How does a small protein hold on to a surface where greasy side chains, exposed backbone groups and charges lie side by side? This site on a Vibrio glycosyltransferase poses that problem: covering nonpolar atoms is generally favorable, but any polar group cut off from water needs a new partner.

The target sequence is: MIENKKVAVVIPCYRVSSQIEKVIDRIPSYVDMIYGVDDCCDQQSGKLVEEKYPQELVCVIYNEKNQGVGGAVVSGYKKAIDDGMDIVVKLDGDN

The starting binder, 82 residues long, is: QFEEVEFSESQKKRLIKILIKIRKSVDEDVEDEELVASIDAFLDKKTGFILVFMTLPVLDDDGDIRYNYFELLVNFERFFED

Computed backbone of the complex, before any changes:
């Protein structure tokens, strides 16, 4: 939380299997939820994230087809709104 | 439908401060926090959330100024509530 506001991060996860852990590990504890959006990734980046991080910290969203970065971000935003987040920041899944 | 909105100067400063706080925690190269080139904001009337795009100058490794684009979504009523 920041100033009693719920903070979330949305990360599009397409072909970032080698980089995504470094990105997530740097996210500070005041972030209430991390939304990883697996945009139908052939590297299964979403599965890697689900296996390493507890679901209370990182929520993985799977798109049924590749929609590009914009479509992935929209999926993450919709989930964050439904979950009652107040501030949602887009981060890149690569370094 | 989205409607373009204008923030007050105090609202802009608060948005920039929060964005920079989050970005600096994950990106050590964010330095010119006080210099924002532009802010574009669009209200989604269905959800009450505002989609915000910002451009910020940053120094690259060569000492050149580049403009980075940042995107965030904010609950308008909640974000500016004290």
């Amino acid at each position: 939380m920041i100033e009693n506001k719920k903070v979330a991060v949305v990360i599009p996860c397409y072909r970032v299997s080698s980089q995504i852990e470094k990105v997530i590990d740097r996210i500070p504890s005041y972030v209430d939820m991390i939304y990883g959006v697996d945009d139908c990734c052939d590297q299964q980046s979403g599965k890697l994230v689900e296996e390493k991080y507890p679901q209370e910290l990182v929520c993985v969203i799977y798109n049924e087809k590749n929609q590009g970065v914009g479509g992935a971000v929209v999926s993450g935003y919709k989930k964050a709104i439904d979950d009652g987040m107040d501030i949602v920041v887009k981060l890149d899944g690569d370094n | 439908q989205f409607e373009e909105v204008e923030f007050s100067e105090s609202q802009k400063k608060r948005l920039i401060k929060i964005l920079i706080k989050i970005r600096k925690s994950v990106d050590e190269d964010v330095e010119d926090e006080e210099l924002v080139a532009s802010i574009d904001a669009f209200l989604d009337k269905k959800t009450g959330f505002i989609l915000v795009f910002m451009t910020l100058p940053v120094l690259d490794d060569d000492g050149d100024i580049r403009y980075n684009y940042f995107e965030l979504l904010v609950n308008f009523e909640r974000f500016f509530e004290d």

The binder meets the target with a helix, two strands and nearby loops. Every structure here is computed, and every gain, loss or tie is an estimate rather than a measurement. Each step makes mutations in the best binder so far, called the reference.

What do K21M/F49Y do? In the binder's helix, K21 rests on target I2 and Y30, while the strand residue F49 lies against target I81. The variant is superior by the score and becomes the reference. M21 keeps both packing partners, and Y49 adds a hydrogen bond to the backbone of target M85 without leaving I81. That bond may help, although the two mutations are not tested separately.

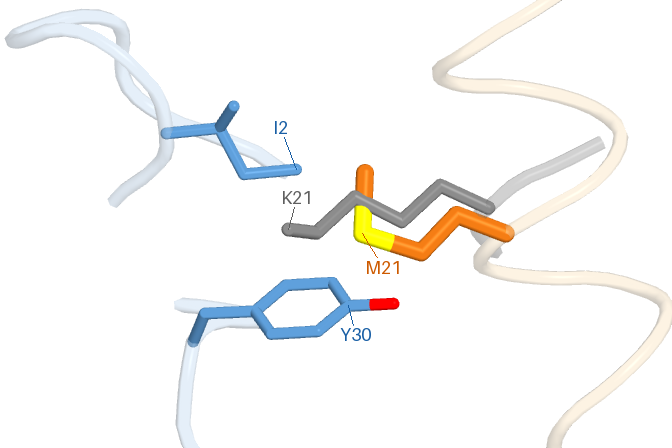
K21M beside target I2 and Y30, with the old side chain gray, the new one orange and target residues blue. Throughout, dashed lines are the polar contacts of just the one model drawn; only those that persist from model to model count as bonds in the text.

How about K17R/I22V/D61E? On the helix, K17 grazes target E3 and I22 sits against target Y30 and V89; the loop residue D61 has no lasting contact. The score is essentially unchanged, so the reference stays. R17 forms a salt bridge with target E3, V22 keeps the same partners, and E61 remains free. An added salt bridge does not guarantee a better design.

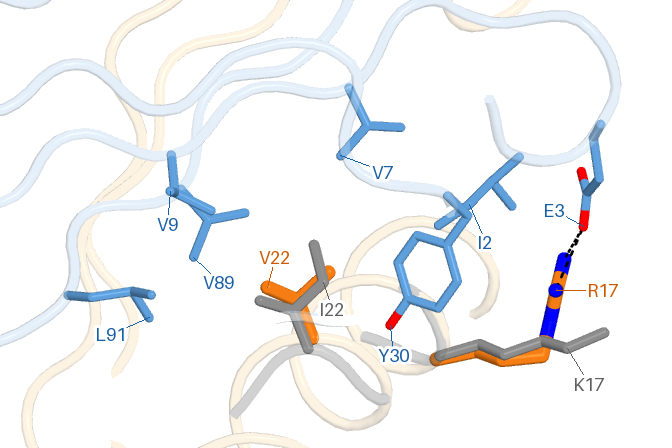
I22V and K17R, with target residues including E3, Y30 and V89.

What follows from S25Y/L72W/F79D? S25 on the helix touches target P28, L72 on a strand covers target I87 and V89, and F79 in a loop meets target K5, D86 and I87. By the score, the result is far inferior. Y25 adds target Y30 and W72 keeps its partners, but D79 leaves target I87 and sets a negative charge near D86. Trading nonpolar packing for repulsion is a plausible cause, though the larger rings may contribute.

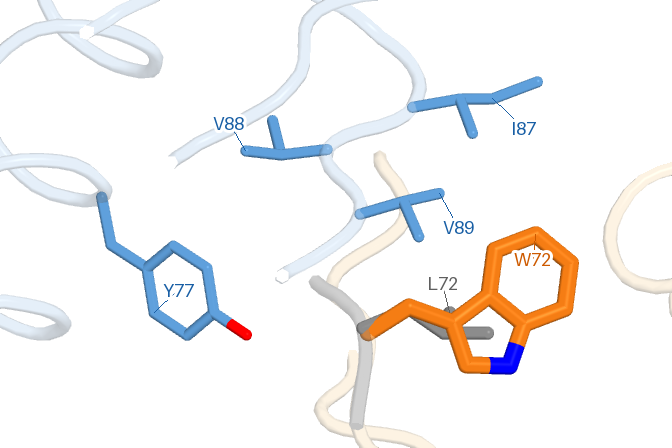
L72W among target Y77, I87, V88 and V89.

Where does L19Y/Y49H lead? The helix residue L19 only brushes target V89, whereas Y49 engages target I81 and the M85 backbone. This design is far inferior by the score. Y19 now packs against target V89, and H49 retains I81 but not the hydrogen bond. The smaller, more polar ring may suit this spot poorly, or the bulkier Y19 may disturb the helix, which loses some packing.

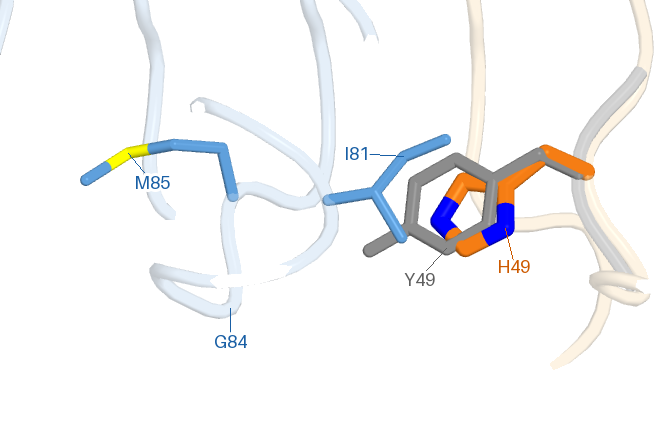
Y49H next to target I81, G84 and M85.

What would you expect of Y49L/L73F/V74T? Besides Y49, this changes L73, which nestles among target Y77, I81 and V88 and pairs its backbone with V88, and V74, which skims target D86 and I87. The variant proves far inferior by the score. It cannot be placed reliably on the target, so there are no new contacts to explain the loss.

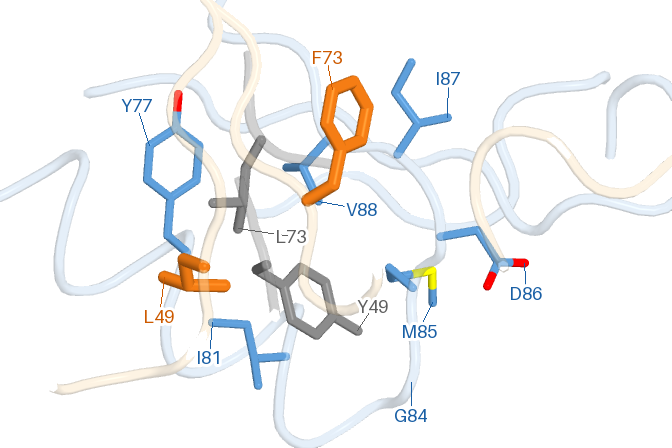
L73F and Y49L laid onto the earlier design's pose, near target Y77, I81, M85 and V88.

And Y49R/E71R/R78T? Y49 sits on target I81. The strand residue E71 hydrogen-bonds to target Y77 and holds target K90 through both backbone pairing and a salt bridge. R78, in a loop, bridges to target D86 and bonds to K5, G84 and M85. The score rates this combination far inferior, and no dependable pose emerges. Reversing a charge beside target K90 is a reasonable suspect, but it is not isolated.

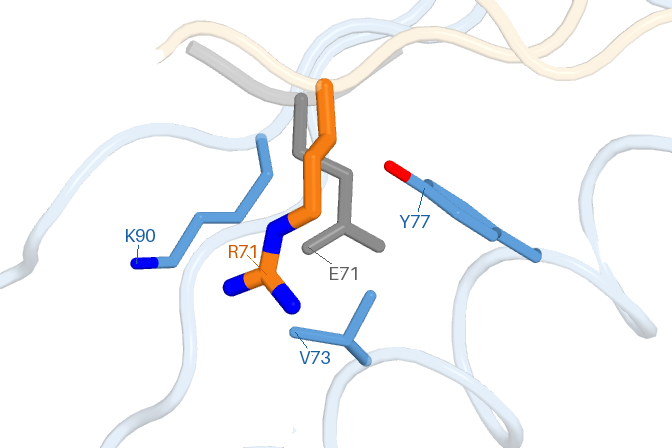
E71R with target V73, Y77 and K90.

How does T47L/L73N fare? The loop residue T47 leans on target I81, which L73 also touches along with target Y77 and V88. The variant is far inferior by the score. The binding arrangement is again uncertain, but chemistry suggests that a polar amide is a poor substitute for leucine among these largely nonpolar neighbors.

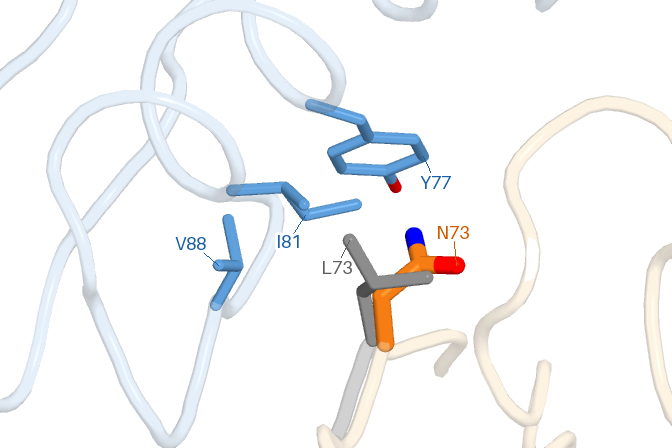
L73N facing target Y77, I81 and V88.

What happens with I22V/E71D/F79W? I22 contacts target Y30 and V89, E71 holds target Y77 and K90, and F79 spans target K5, D86 and I87. The outcome is inferior by the score. V22 keeps its partners, while W79 retains only target I87. D71 still bonds to target Y77 but loses the salt bridge and backbone pairing with K90, so the shorter acid may lack the necessary reach.

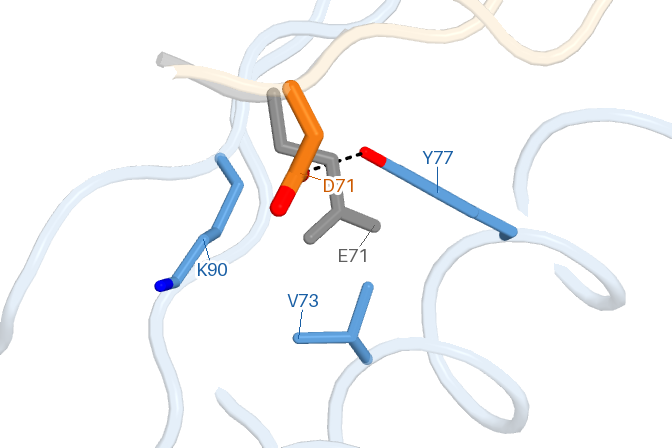
E71D alongside target V73, Y77 and K90.

What comes of V26E/E28K? The binder's V26, at the end of the helix, packs against target R26, I27 and L91, and its E28 forms a salt bridge with target R26. The pair is inferior by the score. E26 makes only glancing contact and K28 has no steady partner. Either the lost packing or the lost charge pair could be responsible.

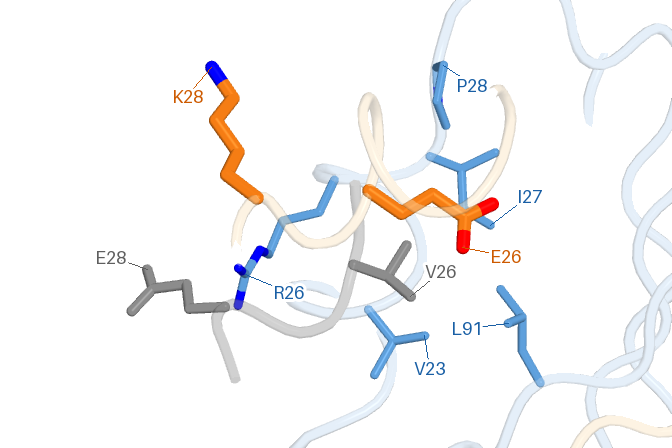
V26E and E28K near target R26, I27, P28 and L91.

How does L19I/V26P/T47K compare? L19 lightly touches target V89, V26 occupies the patch around target I27, and T47 rests on target I81. By the score, the variant is inferior to the reference. I19 stays marginal, P26 loses steady contact, and K47 scarcely reaches its old partner. Thinner packing at both positions probably matters, and proline may also distort the end of the helix.

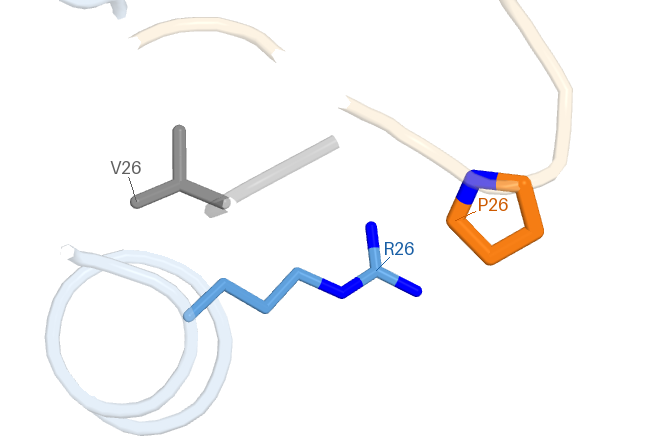
V26P near target R26, with the old binder laid onto the new pose.

What about Y49I/V74M? Y49 combines packing on target I81 with its bond to the M85 backbone, while V74 sits at the fringe of target D86 and I87. This variant comes out far inferior by the score. I49 keeps the packing without the bond, and M74 hardly touches the target. The result fits a preference for tyrosine at binder position 49, though each replacement has come with other mutations.

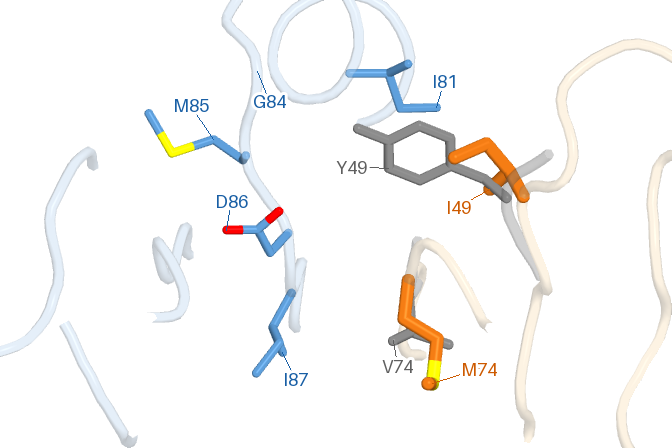
Y49I and V74M with target I81, G84, M85, D86 and I87.

What is the effect of E71M/L73K? Both original residues pair their backbones with the target, at K90 and V88 respectively, and both touch target Y77. The design is far inferior by the score, with no trustworthy pose to inspect. Removing the acid beside a lysine and putting a charge into a nonpolar patch could each be costly.

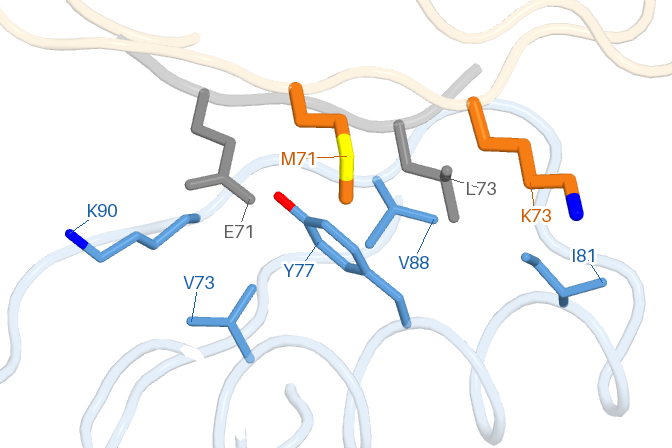
E71M and L73K beside target Y77, I81, V88 and K90.

Where would you place I18M/L51P? I18 on the helix touches target I2, and L51 on a strand touches target Y77. The score marks the variant as far inferior. Its position on the target is unresolved. Proline lacks a backbone amide hydrogen and may disrupt the binder's sheet, although an effect of M18 cannot be excluded.

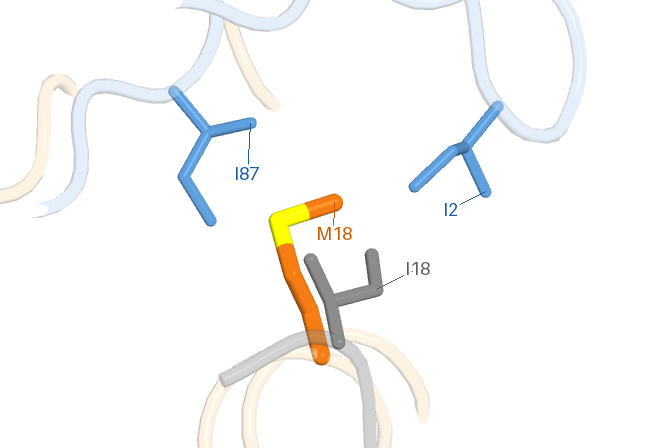
I18M laid onto the earlier design's pose, by target I2 and I87.

What do E28L/R78T/E81Q bring? In the binder's loops, E28 and R78 form salt bridges with target R26 and D86 respectively, and E81 makes a backbone hydrogen bond to target K5. The variant is superior by the score, and all three mutations enter the reference. L28 has no steady contact, T78 hydrogen-bonds to target D86, and both T78 and Q81 keep backbone bonds to target K5. Elsewhere, binder I18 gains target I87, and binder R23 takes over from V26 against target L91.

The two salt bridges are thus dispensable in this combination, perhaps because exposed charge pairs gain little over contact with water. In hindsight, V26E looks the likelier problem in V26E/E28K, and R78T a less likely one in Y49R/E71R/R78T.

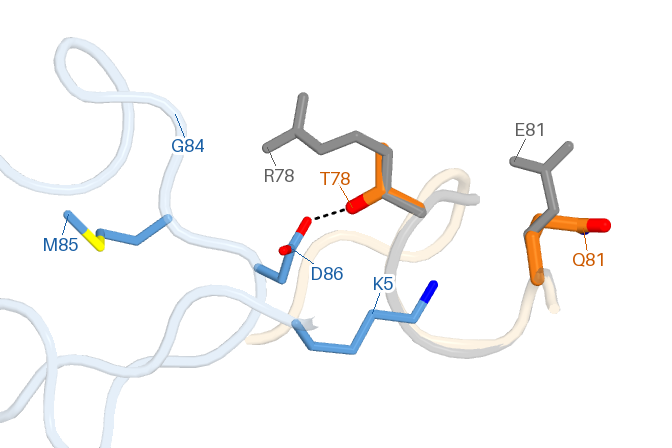
R78T and E81Q with target K5, G84, M85 and D86.

How does this reference respond to L72M/T78R/D82Q? L72 covers target I87 and V89, T78 bonds to target K5 and D86, and D82 has no regular partner. The result is inferior by the score. M72 loses target I87, and Q82 stays free. R78 regains the salt bridge, but the backbone bonds from binder positions 78 and 81 to target K5 disappear. Those losses may outweigh the restored charge pair.

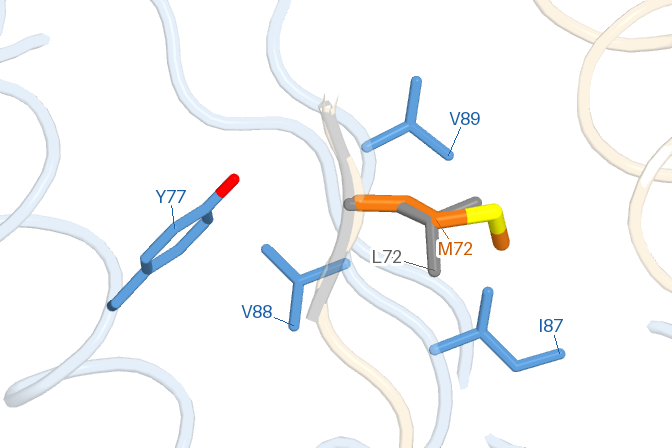
L72M amid target Y77, I87, V88 and V89.

What results from R14Y/K17H/M21V, all on the helix? R14 forms a salt bridge with target E3 while lying near the like charge of target K5, K17 grazes target E3, and M21 rests on target Y30. By the score, this design is inferior. Y14 makes only faint contact, H17 hydrogen-bonds to target E3, and V21 reaches both target I2 and Y30. The lost salt bridge may matter, but contacts shift in both directions and single out no cause.

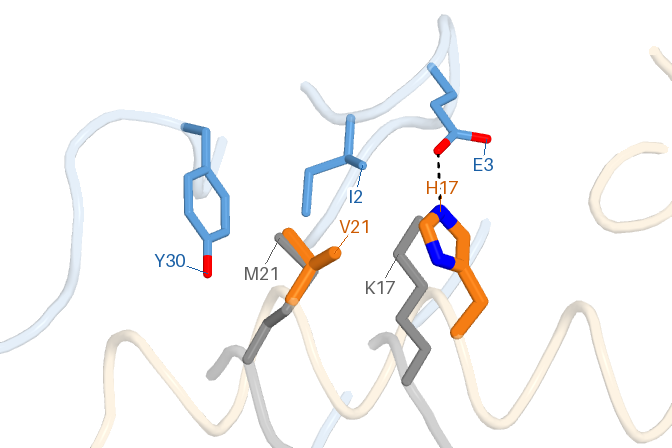
M21V and K17H with target I2, E3 and Y30.

And what of D61E/L72M? D61 makes no steady contact, while L72 lies across target I87 and V89. This too is inferior by the score. E61 remains unengaged, M72 again keeps only target V89, and binder F79 loses some packing. Since D61E was part of an earlier neutral step, methionine is the likelier cause, suggesting that branched leucine fits here better.

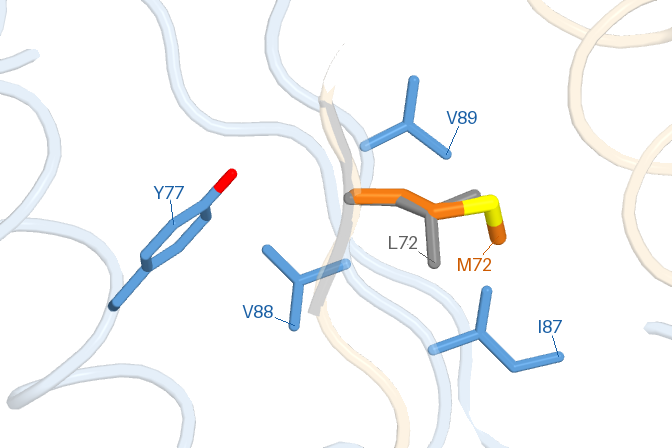
L72M next to target Y77, I87, V88 and V89.

How does E71D/F79L/Q81D turn out? E71 engages target Y77 and pairs its backbone with target K90, F79 covers target K5, D86 and I87, and the backbone of Q81 bonds to target K5. The combination is far inferior by the score. D71 again gives up the backbone pairing, L79 keeps only target I87, and D81 merely brushes target K5. Loosening the strand and the loop together may account for the size of the drop.

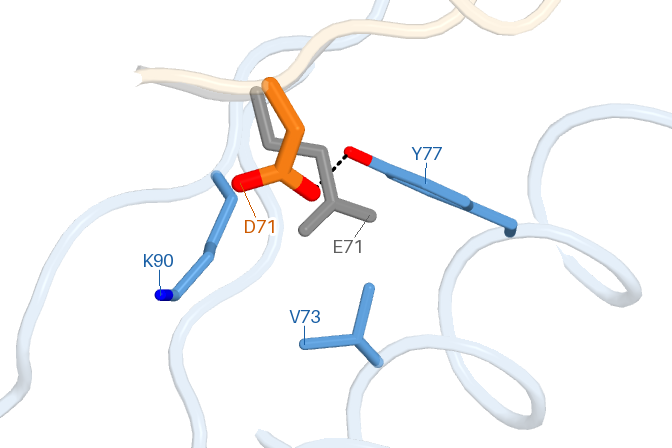
E71D near target V73, Y77 and K90.

What would you predict for L72P/L73N/F79V? L72 sits on target I87 and V89, L73 on target Y77, I81 and V88, and F79 on target K5, D86 and I87. The score finds this variant far inferior. P72 only skims the target strand. N73 keeps its backbone pairing and hydrogen-bonds to target Y77, but no longer packs against I81 or V88. V79 keeps target I87 and makes a backbone bond to K5. The new polar contacts probably cannot repay the lost nonpolar cover, and proline may strain the strand.

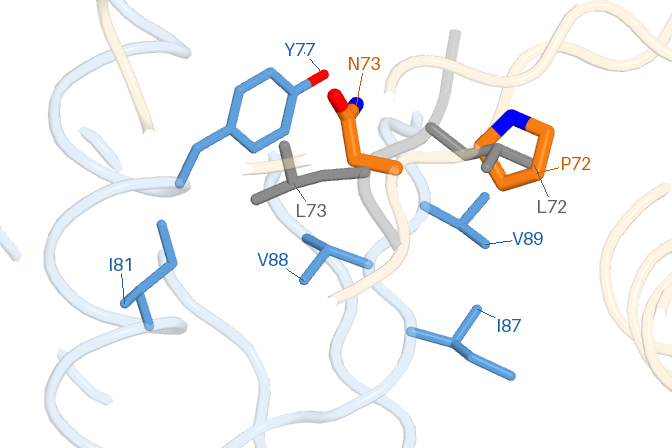
L73N and L72P with target Y77, I81, I87, V88 and V89.

The best design overall carries K21M/E28L/F49Y/R78T/E81Q and is far superior to the starting binder by the score, with a confidently predicted interface.

Its sequence is: QFEEVEFSESQKKRLIKILIMIRKSVDLDVEDEELVASIDAFLDKKTGYILVFMTLPVLDDDGDIRYNYFELLVNFETFFQD

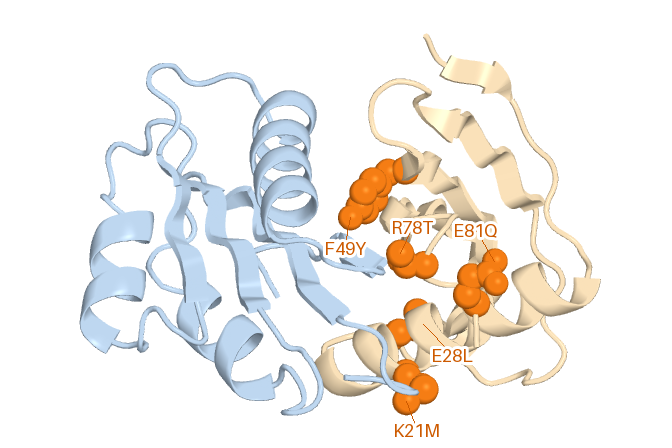
The whole final complex, with the target pale blue, the binder pale orange and side chains that differ from the start as orange spheres.

So what does this target want from a binder? The predictions favor a strand whose positions 71, 73 and 75 pair with the backbones of target K90, V88 and D86. Along it, they prefer glutamate at 71, long enough to lie against target Y77 and K90, and leucines at 72 and 73 to cover the nonpolar residues on either face of the target strand. On the neighboring binder strand, they favor tyrosine at 49, which both packs against target I81 and bonds to the M85 backbone, with leucine at 51 against target Y77.

Around that core, the favored binder helix presents nonpolar side chains at 18, 21, 22 and 26 toward target I2, I27, Y30, I87 and V89, and keeps arginine at 14 beside target E3. The favored loop has threonine at 78 bonding to target D86, phenylalanine at 79 over target I87, and backbone groups within reach of target K5. Because the mutations come in groups, these preferences are inferences. The predictions disfavor designs that put proline in the contacting strands or helix, place polar or charged residues at binder positions 26, 73 or 79, or shorten or remove the acid at 71. They generally reward close nonpolar packing and intact backbone hydrogen bonds more than extra salt bridges at the rim.